# A nanobody against a Clostridium perfringens DUF4391 protein

The target was a DUF4391 domain-containing protein from *Clostridium perfringens*. Its binding site drew on strands, loops and helices, mixing hydrophobic side chains with polar and charged ones.

Target sequence: MDIKEVLDLPVKSVVNKKLPKNQIQGKVDKKSSDILTKDVEGIYIYSVLNKSTSNIMPYQNEDFNISEVMVLEVKLREIKNINTIRKIFHNIIPNPIILVLSYEGKIEISVGMKRLNKNDSMKVILGDIVLTKFIDLVNTESYEKKFLEQIKITSLPQLNLYELYKSLENHIVLTKFFEVVDDYIVGVDKIDKALELLNKYEKFEEEINTYEKNKKAEANFGRQMEWHVKIKKLEKKLDSLKEEMKGLC

Starting nanobody: QVQLVESGGGLVQPGGSLRLSCAASGRGLGLYAINWVRQPPGKGLEWVSGIIWFLGITTYADSVEGRFTIIRDNDKKMVYLQMTSLKTEDTAVYYCAKGGFYSEVSDLDYEGQGTQVTVSS

Predicted starting complex, target first:
Amino acid sequence: MDIKEVLDLPVKSVVNKKLPKNQIQGKVDKKSSDILTKDVEGIYIYSVLNKSTSNIMPYQNEDFNISEVMVLEVKLREIKNINTIRKIFHNIIPNPIILVLSYEGKIEISVGMKRLNKNDSMKVILGDIVLTKFIDLVNTESYEKKFLEQIKITSLPQLNLYELYKSLENHIVLTKFFEVVDDYIVGVDKIDKALELLNKYEKFEEEINTYEKNKKAEANFGRQMEWHVKIKKLEKKLDSLKEEMKGLC
Amino acid sequence: QVQLVESGGGLVQPGGSLRLSCAASGRGLGLYAINWVRQPPGKGLEWVSGIIWFLGITTYADSVEGRFTIIRDNDKKMVYLQMTSLKTEDTAVYYCAKGGFYSEVSDLDYEGQGTQVTVSS
Repeated sequence: MDIKEVLDLPVKSVVNKKLPKNQIQGKVDKKSSDILTKDVEGIYIYSVLNKSTSNIMPYQNEDFNISEVMVLEVKLREIKNINTIRKIFHNIIPNPIILVLSYEGKIEISVGMKRLNKNDSMKVILGDIVLTKFIDLVNTESYEKKFLEQIKITSLPQLNLYELYKSLENHIVLTKFFEVVDDYIVGVDKIDKALELLNKYEKFEEEINTYEKNKKAEANFGRQMEWHVKIKKLEKKLDSLKEEMKGLC
Repeated sequence: QVQLVESGGGLVQPGGSLRLSCAASGRGLGLYAINWVRQPPGKGLEWVSGIIWFLGITTYADSVEGRFTIIRDNDKKMVYLQMTSLKTEDTAVYYCAKGGFYSEVSDLDYEGQGTQVTVSS
């Protein structure tokens, strides 16, 4: 499948240059190096988004120096050791990247915002990495199509590279809608509300999981029923949140 | 922001050697490719060599490949251009320039005054 088409990348931005594995292996520990040998077929600097290639402005201040966003494709031999592979590339490349892990027509997309390291001019600080599940590009679900359409470069904010990358980050977080409501948001104006609702949903879900564990561990039938009642109240709140989330789709 | 200052030019006979230095300062240095460009007398800017800082990948113009070597020193925040087998056509003002990955010569950012290299008998 063509990453240029999936992300609607500017023609001028496409480089598709292979990065030799040994350039990365020399910068990681032995376990990580062995994983790259076994589980990675190839590494490609697929695309570079900068002012020249995309007409999207850099974002530079005391905390950020975002003049390029790199689309990095890592072709996998198997869907194996994915967490390690993802961390290697987000840590070792100082530019913000759109990391695309690919395997037999399936892709995972991840991003991680980076800040300037005030203590080391050669380094950056990597924030949380957010990621999708693998999306089958041959057999794409309707809600996955809604997501993919909204992360095309032309569909993201064009003001500067920070706003583009942040909006992409938010969309990737919101792919949790796939599992919660079997649908996805439509419209950039829905992102903030969707994130708010998803956060509330996840908090109630965590509380339910805690109460389920307490209920299972409880020997006294009366106290077991008290936990059951608390769980049912939270489940009702979750159902209401799901309806609100569906209303954004 | 990254600032670059070049030095090390001089007068050399054909076949000689010379090493140019580019001192880098500022935050985010690893985010850039660092390039050497030159301006021969009466001509426009010509790309010579580049290095992608964090990966250490080097590239060279056909006219200098095999004769020039670009070298990075992370600890000293230096990029060098080691020139050997110098020819009279290498005579130029040499500039150290920053850019992104795969930038065109016209898109490279340089602030220095350049360093003169003169190759003559």

Residues are numbered sequentially along each chain, without an antibody numbering scheme. Every structure and change in binding here was computed, and none was measured. Each mutant was made from, and compared with, the best design so far, called the incumbent.

## The nanobody's binding loops

The first mutant paired Leu31→Asn in CDR1, the first binding loop, with Leu55→Gln in CDR2, and predicted binding worsened. Both substitutions replaced a hydrophobic side chain with a polar amide, which may have removed useful nonpolar surface. Neither design could be placed reliably on the target, however, and the effects of the two changes could not be separated.

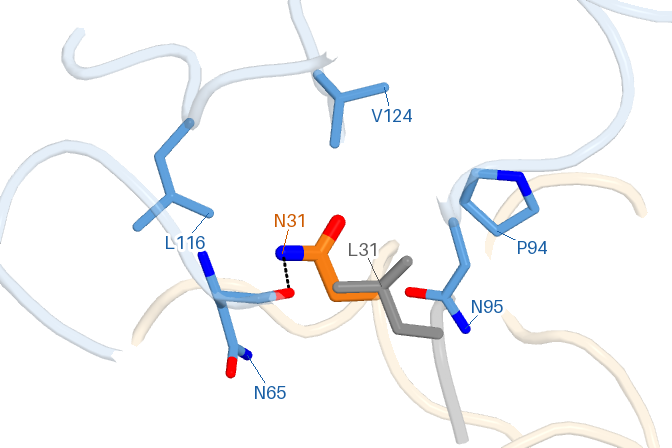
Leu31→Asn, with the old side chain in gray, the new one in orange and target residues, including Asn65, Pro94 and Asn95, in blue. The close-ups each come from a single predicted structure, whose polar contacts are dashed; only those that persist from model to model count as bonds in the text.

Trp53→Met, in CDR2, appeared inconsequential for predicted binding. The flexible methionine only grazed target Met122, and the uncertain starting pose offered no tryptophan contacts for comparison. The starting design remained the incumbent.

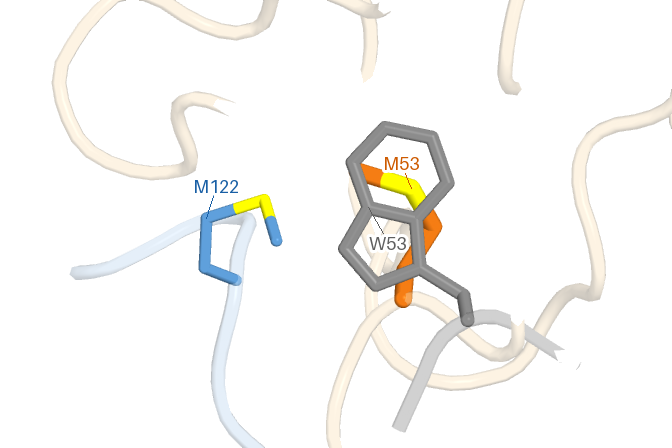
Trp53→Met beside target Met122.

Per the model, Leu29→Gln in CDR1 probably impaired recognition of the target. This was another exchange of leucine for an amide, but with the pose unsettled before and after, no particular contact explained the decline.

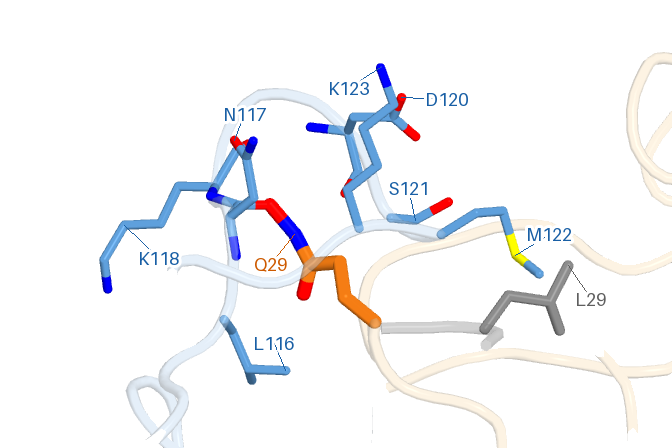
Leu29→Gln near target Lys118, Ser121 and Met122, with the old binder laid onto the new pose.

When the binder took on Leu29→Thr together with Tyr102→Trp in CDR3, its predicted engagement was impaired. One side chain became smaller and more polar while the other grew bulkier, and again there was no dependable pose. A preference for leucine at position 29 would fit both mutants there, although the tryptophan could also have caused this loss.

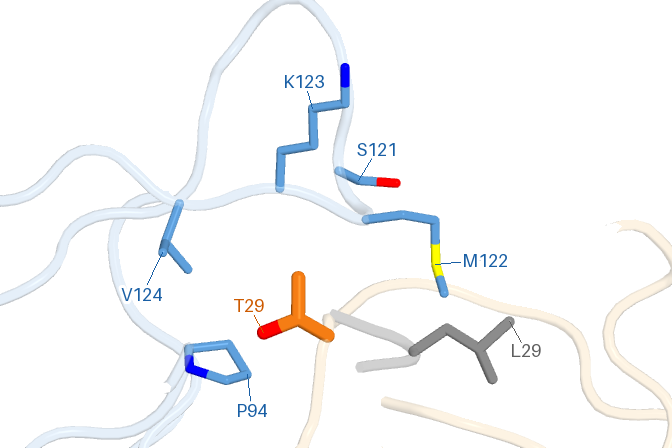
Leu29→Thr with target Pro94, Ser121, Met122 and Val124.

Next it was Phe54→His, in CDR2, that was assessed: modelled binding worsened. Histidine kept a flat ring but made it smaller and more polar. That suggested a need for hydrophobic bulk, though neither design had a pose firm enough to confirm it.

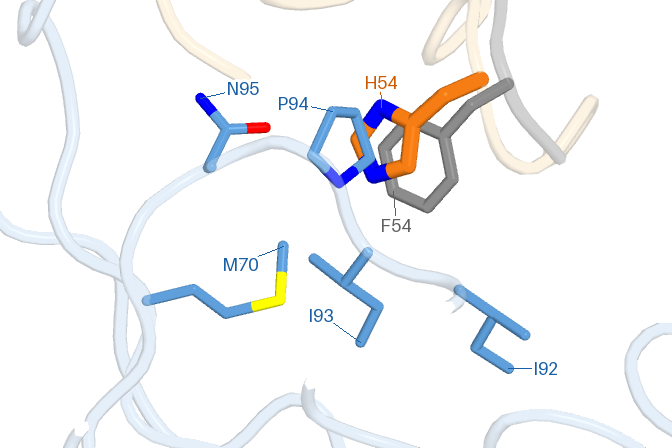
Phe54→His with target Met70 and the stretch from Ile92 to Asn95.

## Around target Glu68

Phe101→Thr, in CDR3, appeared beneficial to predicted binding, and this mutant became the incumbent. The nanobody now had a defined pose. Thr101 rested against target Val48, formed backbone hydrogen bonds with target Asn50 and Glu68, and made a further hydrogen bond to Glu68. Threonine's combination of a methyl and a hydroxyl group plausibly suited this boundary between hydrophobic and polar surface.

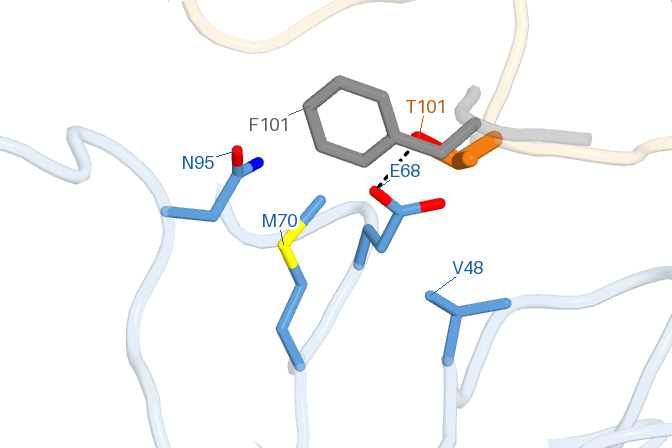
Phe101→Thr among target Val48, Glu68, Met70 and Asn95.

Per the model, Asp107→Gln, later in CDR3, probably weakened recognition. Aspartate had sat against target Ser52, a helix residue, and hydrogen-bonded to it, whereas glutamine made only glancing contact. A short carboxylate is a good partner for a serine hydroxyl, and the longer, neutral amide presumably could not reproduce the fit. Asp107 stayed.

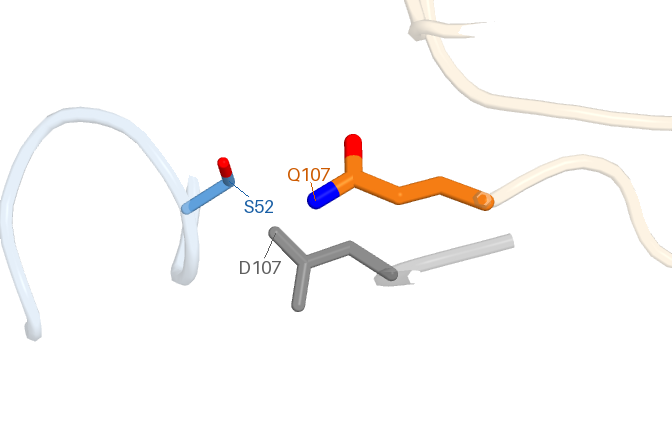
Asp107→Gln beside target Ser52.

With Gly30→Asn in CDR1 and Thr101→Trp in CDR3, the binder's engagement was predicted to be enhanced, and both were carried forward. Gly30 had only skimmed target Pro94, Asn95 and Met122, while Asn30 packed against Pro94 and hydrogen-bonded to the backbone of Met122. Trp101 kept a backbone hydrogen bond to target Glu68 and traded threonine's other contacts for packing against Met70 and Pro94, nonpolar partners suited to a broad indole ring.

Elsewhere, binder Phe54 moved from target Ile93 to Lys27 and Ile92. Binder Leu31 gained contact with target Val124 but lost a backbone hydrogen bond to Asn95, and binder Tyr102 left target Val15. Either substitution, or both, could have produced the gain.

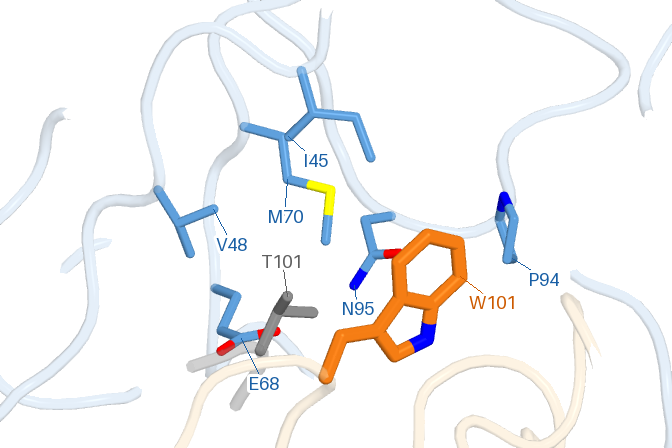
Thr101→Trp with target Ile45, Val48, Glu68, Met70 and Pro94.

Then it was Ser103→Lys, in CDR3, whose effect was computed: binding improved, making this the incumbent. Serine had lightly brushed target Asn50 and Glu68, and lysine found no lasting partner at all, so the benefit was probably indirect.

Binder Trp101 gained packing against target Ile45, while target Lys17 picked up contact with binder Tyr102 and a salt bridge with binder Glu104. This adjustment of the loop may have outweighed the loss of Tyr102's backbone hydrogen bonds to target Asn50 and Glu68, and of binder Leu31's contact with target Val124.

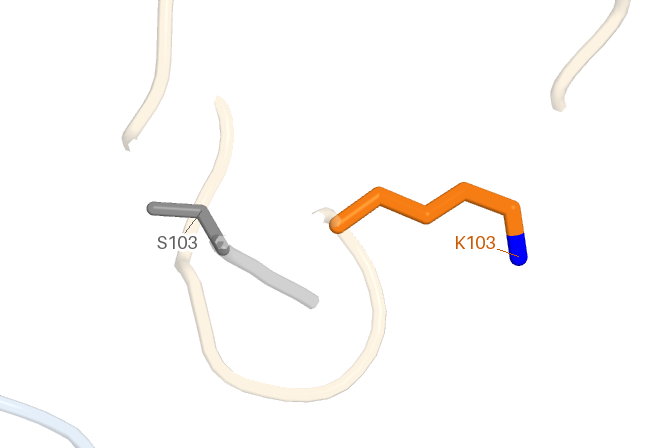
Ser103→Lys, with the old binder laid onto the new pose and no target residue close enough to draw.

## CDR2 and the far end of CDR3

Trp53→Val appeared severely detrimental to predicted binding. Tryptophan had lain against target Met122, and with valine the nanobody no longer had a reliable pose. The short, branched side chain probably lacked the necessary reach. The longer methionine had been tolerated here, though only in the poorly positioned starting design.

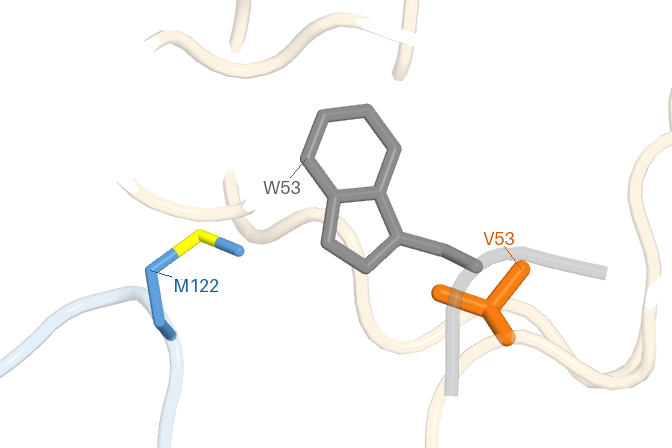
Trp53→Val beside target Met122.

Per the model, Ser106→Arg in CDR3 probably impaired recognition by a wide margin. Serine had been just within reach of target Asn50, Ser52 and Glu68, but arginine made no consistent contact, even with the acidic Glu68. Binder Trp101 lost its backbone hydrogen bond to that glutamate, and binder Phe54 slipped from target Lys27 and Ile92 to Ile93. The added bulk or charge may have disturbed how CDR3 sat.

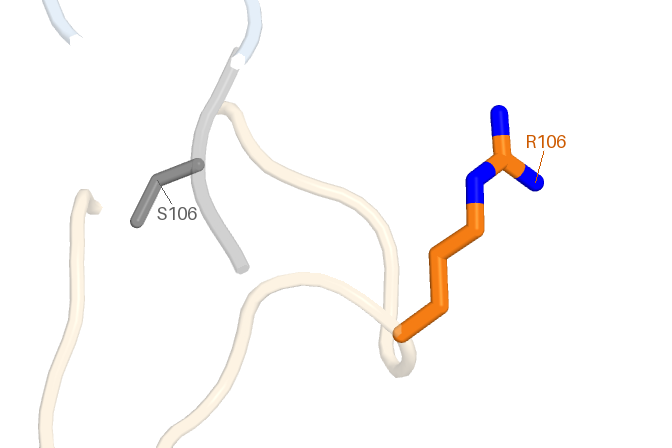
Ser106→Arg, with the old binder overlaid on the new pose and no target residue near enough to show.

When the binder took on Phe54→Leu, its expected engagement fell sharply. Phenylalanine had spanned target Lys27 and Ile92, both in helices, and Pro94 in a loop. The leucine mutant could not be placed with confidence. Taken with the earlier histidine result, this suggested that the position needed both a flat ring and a nonpolar surface.

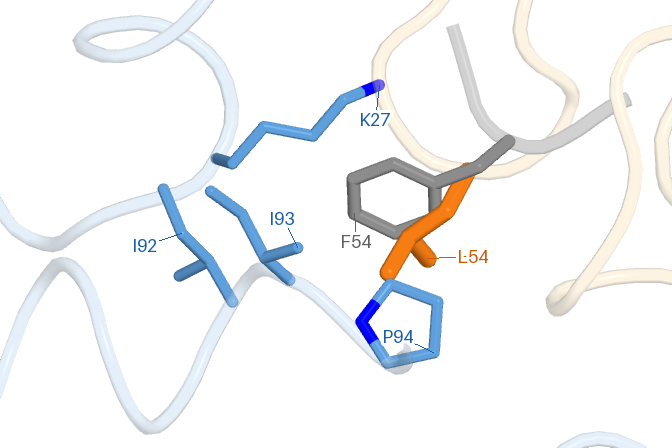
Phe54→Leu among target Lys27, Ile92, Ile93 and Pro94.

It was Trp53→Phe that came next, and predicted binding became far worse. The pose shifted, with the smaller ring meeting target Met70 and Asn95 instead of Met122. Binder Ile57 and Asp107 gained packing against target Leu19 and Ser52, respectively, but binder Trp101 lost target Pro94, and binder Tyr102 lost target Ile45 and Val48. An aromatic ring alone was apparently not enough to hold the incumbent's arrangement.

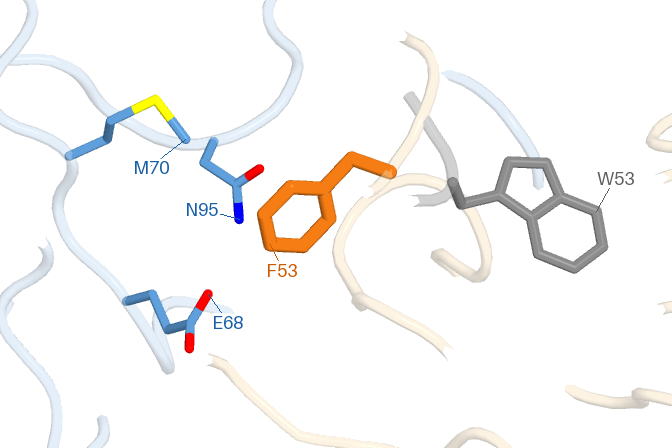
Trp53→Phe near target Glu68, Met70 and Asn95, with the old binder laid onto the new pose.

## The target's strands and Pro94 loop

Trp101→Tyr appeared strongly detrimental to modelled binding. Tryptophan had bridged target Ile45 and Met70 in the strands and Ile93 and Pro94 in a loop, with a backbone hydrogen bond to Glu68. Tyrosine settled against target Val15 and Val48 in a shifted pose.

Binder Gly100 gained a backbone hydrogen bond to Glu68, but binder Tyr102 lost target Lys17 and Ile45. Target Lys27 parted from binder Phe54 and ended up near the like-charged binder Arg72. Since phenylalanine had ranked below threonine here, size alone was no explanation, and the indole's particular shape probably mattered.

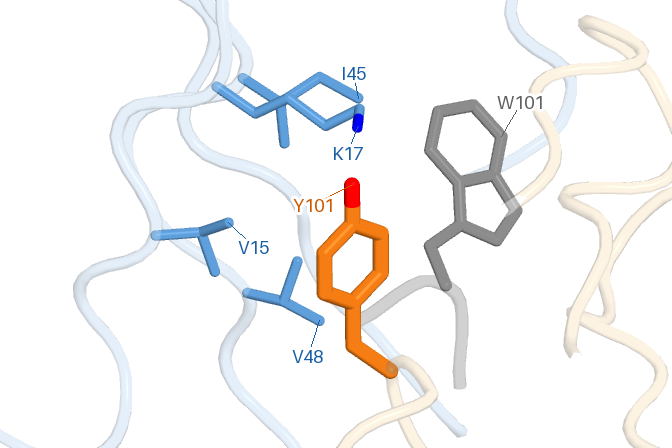
Trp101→Tyr near target Val15, Lys17, Ile45 and Val48, with the old binder overlaid on the new pose.

Per the model, Tyr102→Phe probably left recognition intact. The ring kept its contacts with target Lys17, Ile45 and Val48 and added Val15, while binder Ser106 gained a hydrogen bond to target Glu68. The hydroxyl thus seemed dispensable, but the extra contacts brought no clear advantage, and the incumbent kept Tyr102.

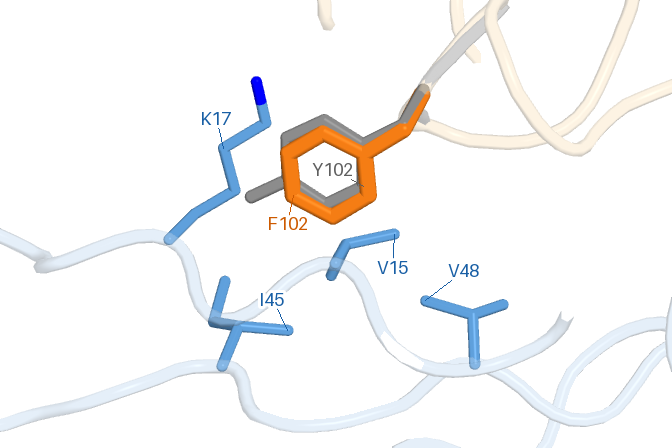
Tyr102→Phe among target Val15, Lys17, Ile45 and Val48.

When the binder took on Leu31→Asp, its predicted engagement was greatly impaired. Leucine had nestled against target Asn65, Pro94 and Asn95, whereas aspartate left the pose uncertain. Burying a carboxylate without a positive partner was probably costly. The earlier mutant containing Leu31→Asn also fitted a preference for a nonpolar side chain, although it carried a second substitution.

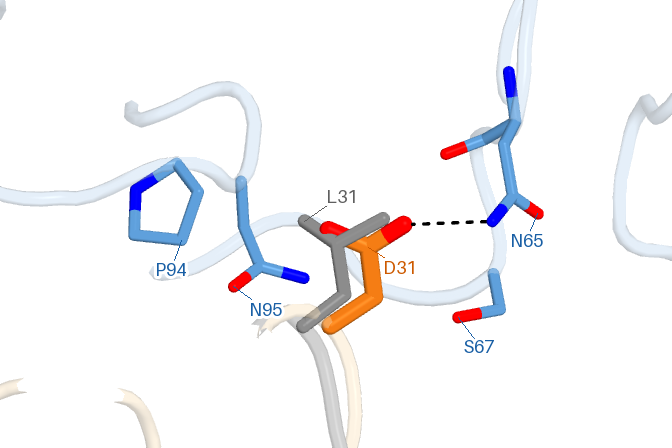
Leu31→Asp with target Asn65, Ser67, Pro94 and Asn95.

## The whole interface

The best design carried Gly30→Asn, Phe101→Trp (by way of threonine) and Ser103→Lys. It ranked far above the start in predicted binding, and its interface was modelled with confidence.

Final nanobody: QVQLVESGGGLVQPGGSLRLSCAASGRGLNLYAINWVRQPPGKGLEWVSGIIWFLGITTYADSVEGRFTIIRDNDKKMVYLQMTSLKTEDTAVYYCAKGGWYKEVSDLDYEGQGTQVTVSS

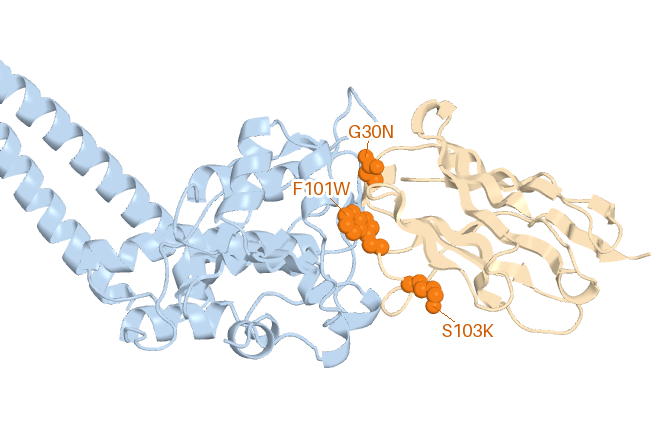
The final complex, with the target in pale blue, the binder in pale orange and side chains that differ from the start as orange spheres.

The predictions favored a binder that surrounded target Pro94 and covered the nearby strands with well-fitted nonpolar side chains. Binder position 101 did best with tryptophan, 54 with phenylalanine and 31 with leucine. Trp53 supplied the reach to target Met122, which binder Leu29 also contacted, while position 102 accepted either tyrosine or phenylalanine against target Ile45 and Val48.

Among the binder's polar residues, the predictions favored aspartate at 107 for its hydrogen bond to target Ser52, a small serine at 106 and lysine at 103, apparently for its effect on neighboring residues. Asn30 added a hydrogen bond to the target backbone, though its contribution was never isolated.

The changes to avoid, by these predictions, were single aromatic rings at 53 or 101, valine at 53, leucine or histidine at 54, polar replacements for the leucines at 29 and 31, arginine at 106 and glutamine at 107. At positions 53, 54 and 101, even conservative substitutions carried a large predicted cost, suggesting that shape mattered as much as hydrophobicity.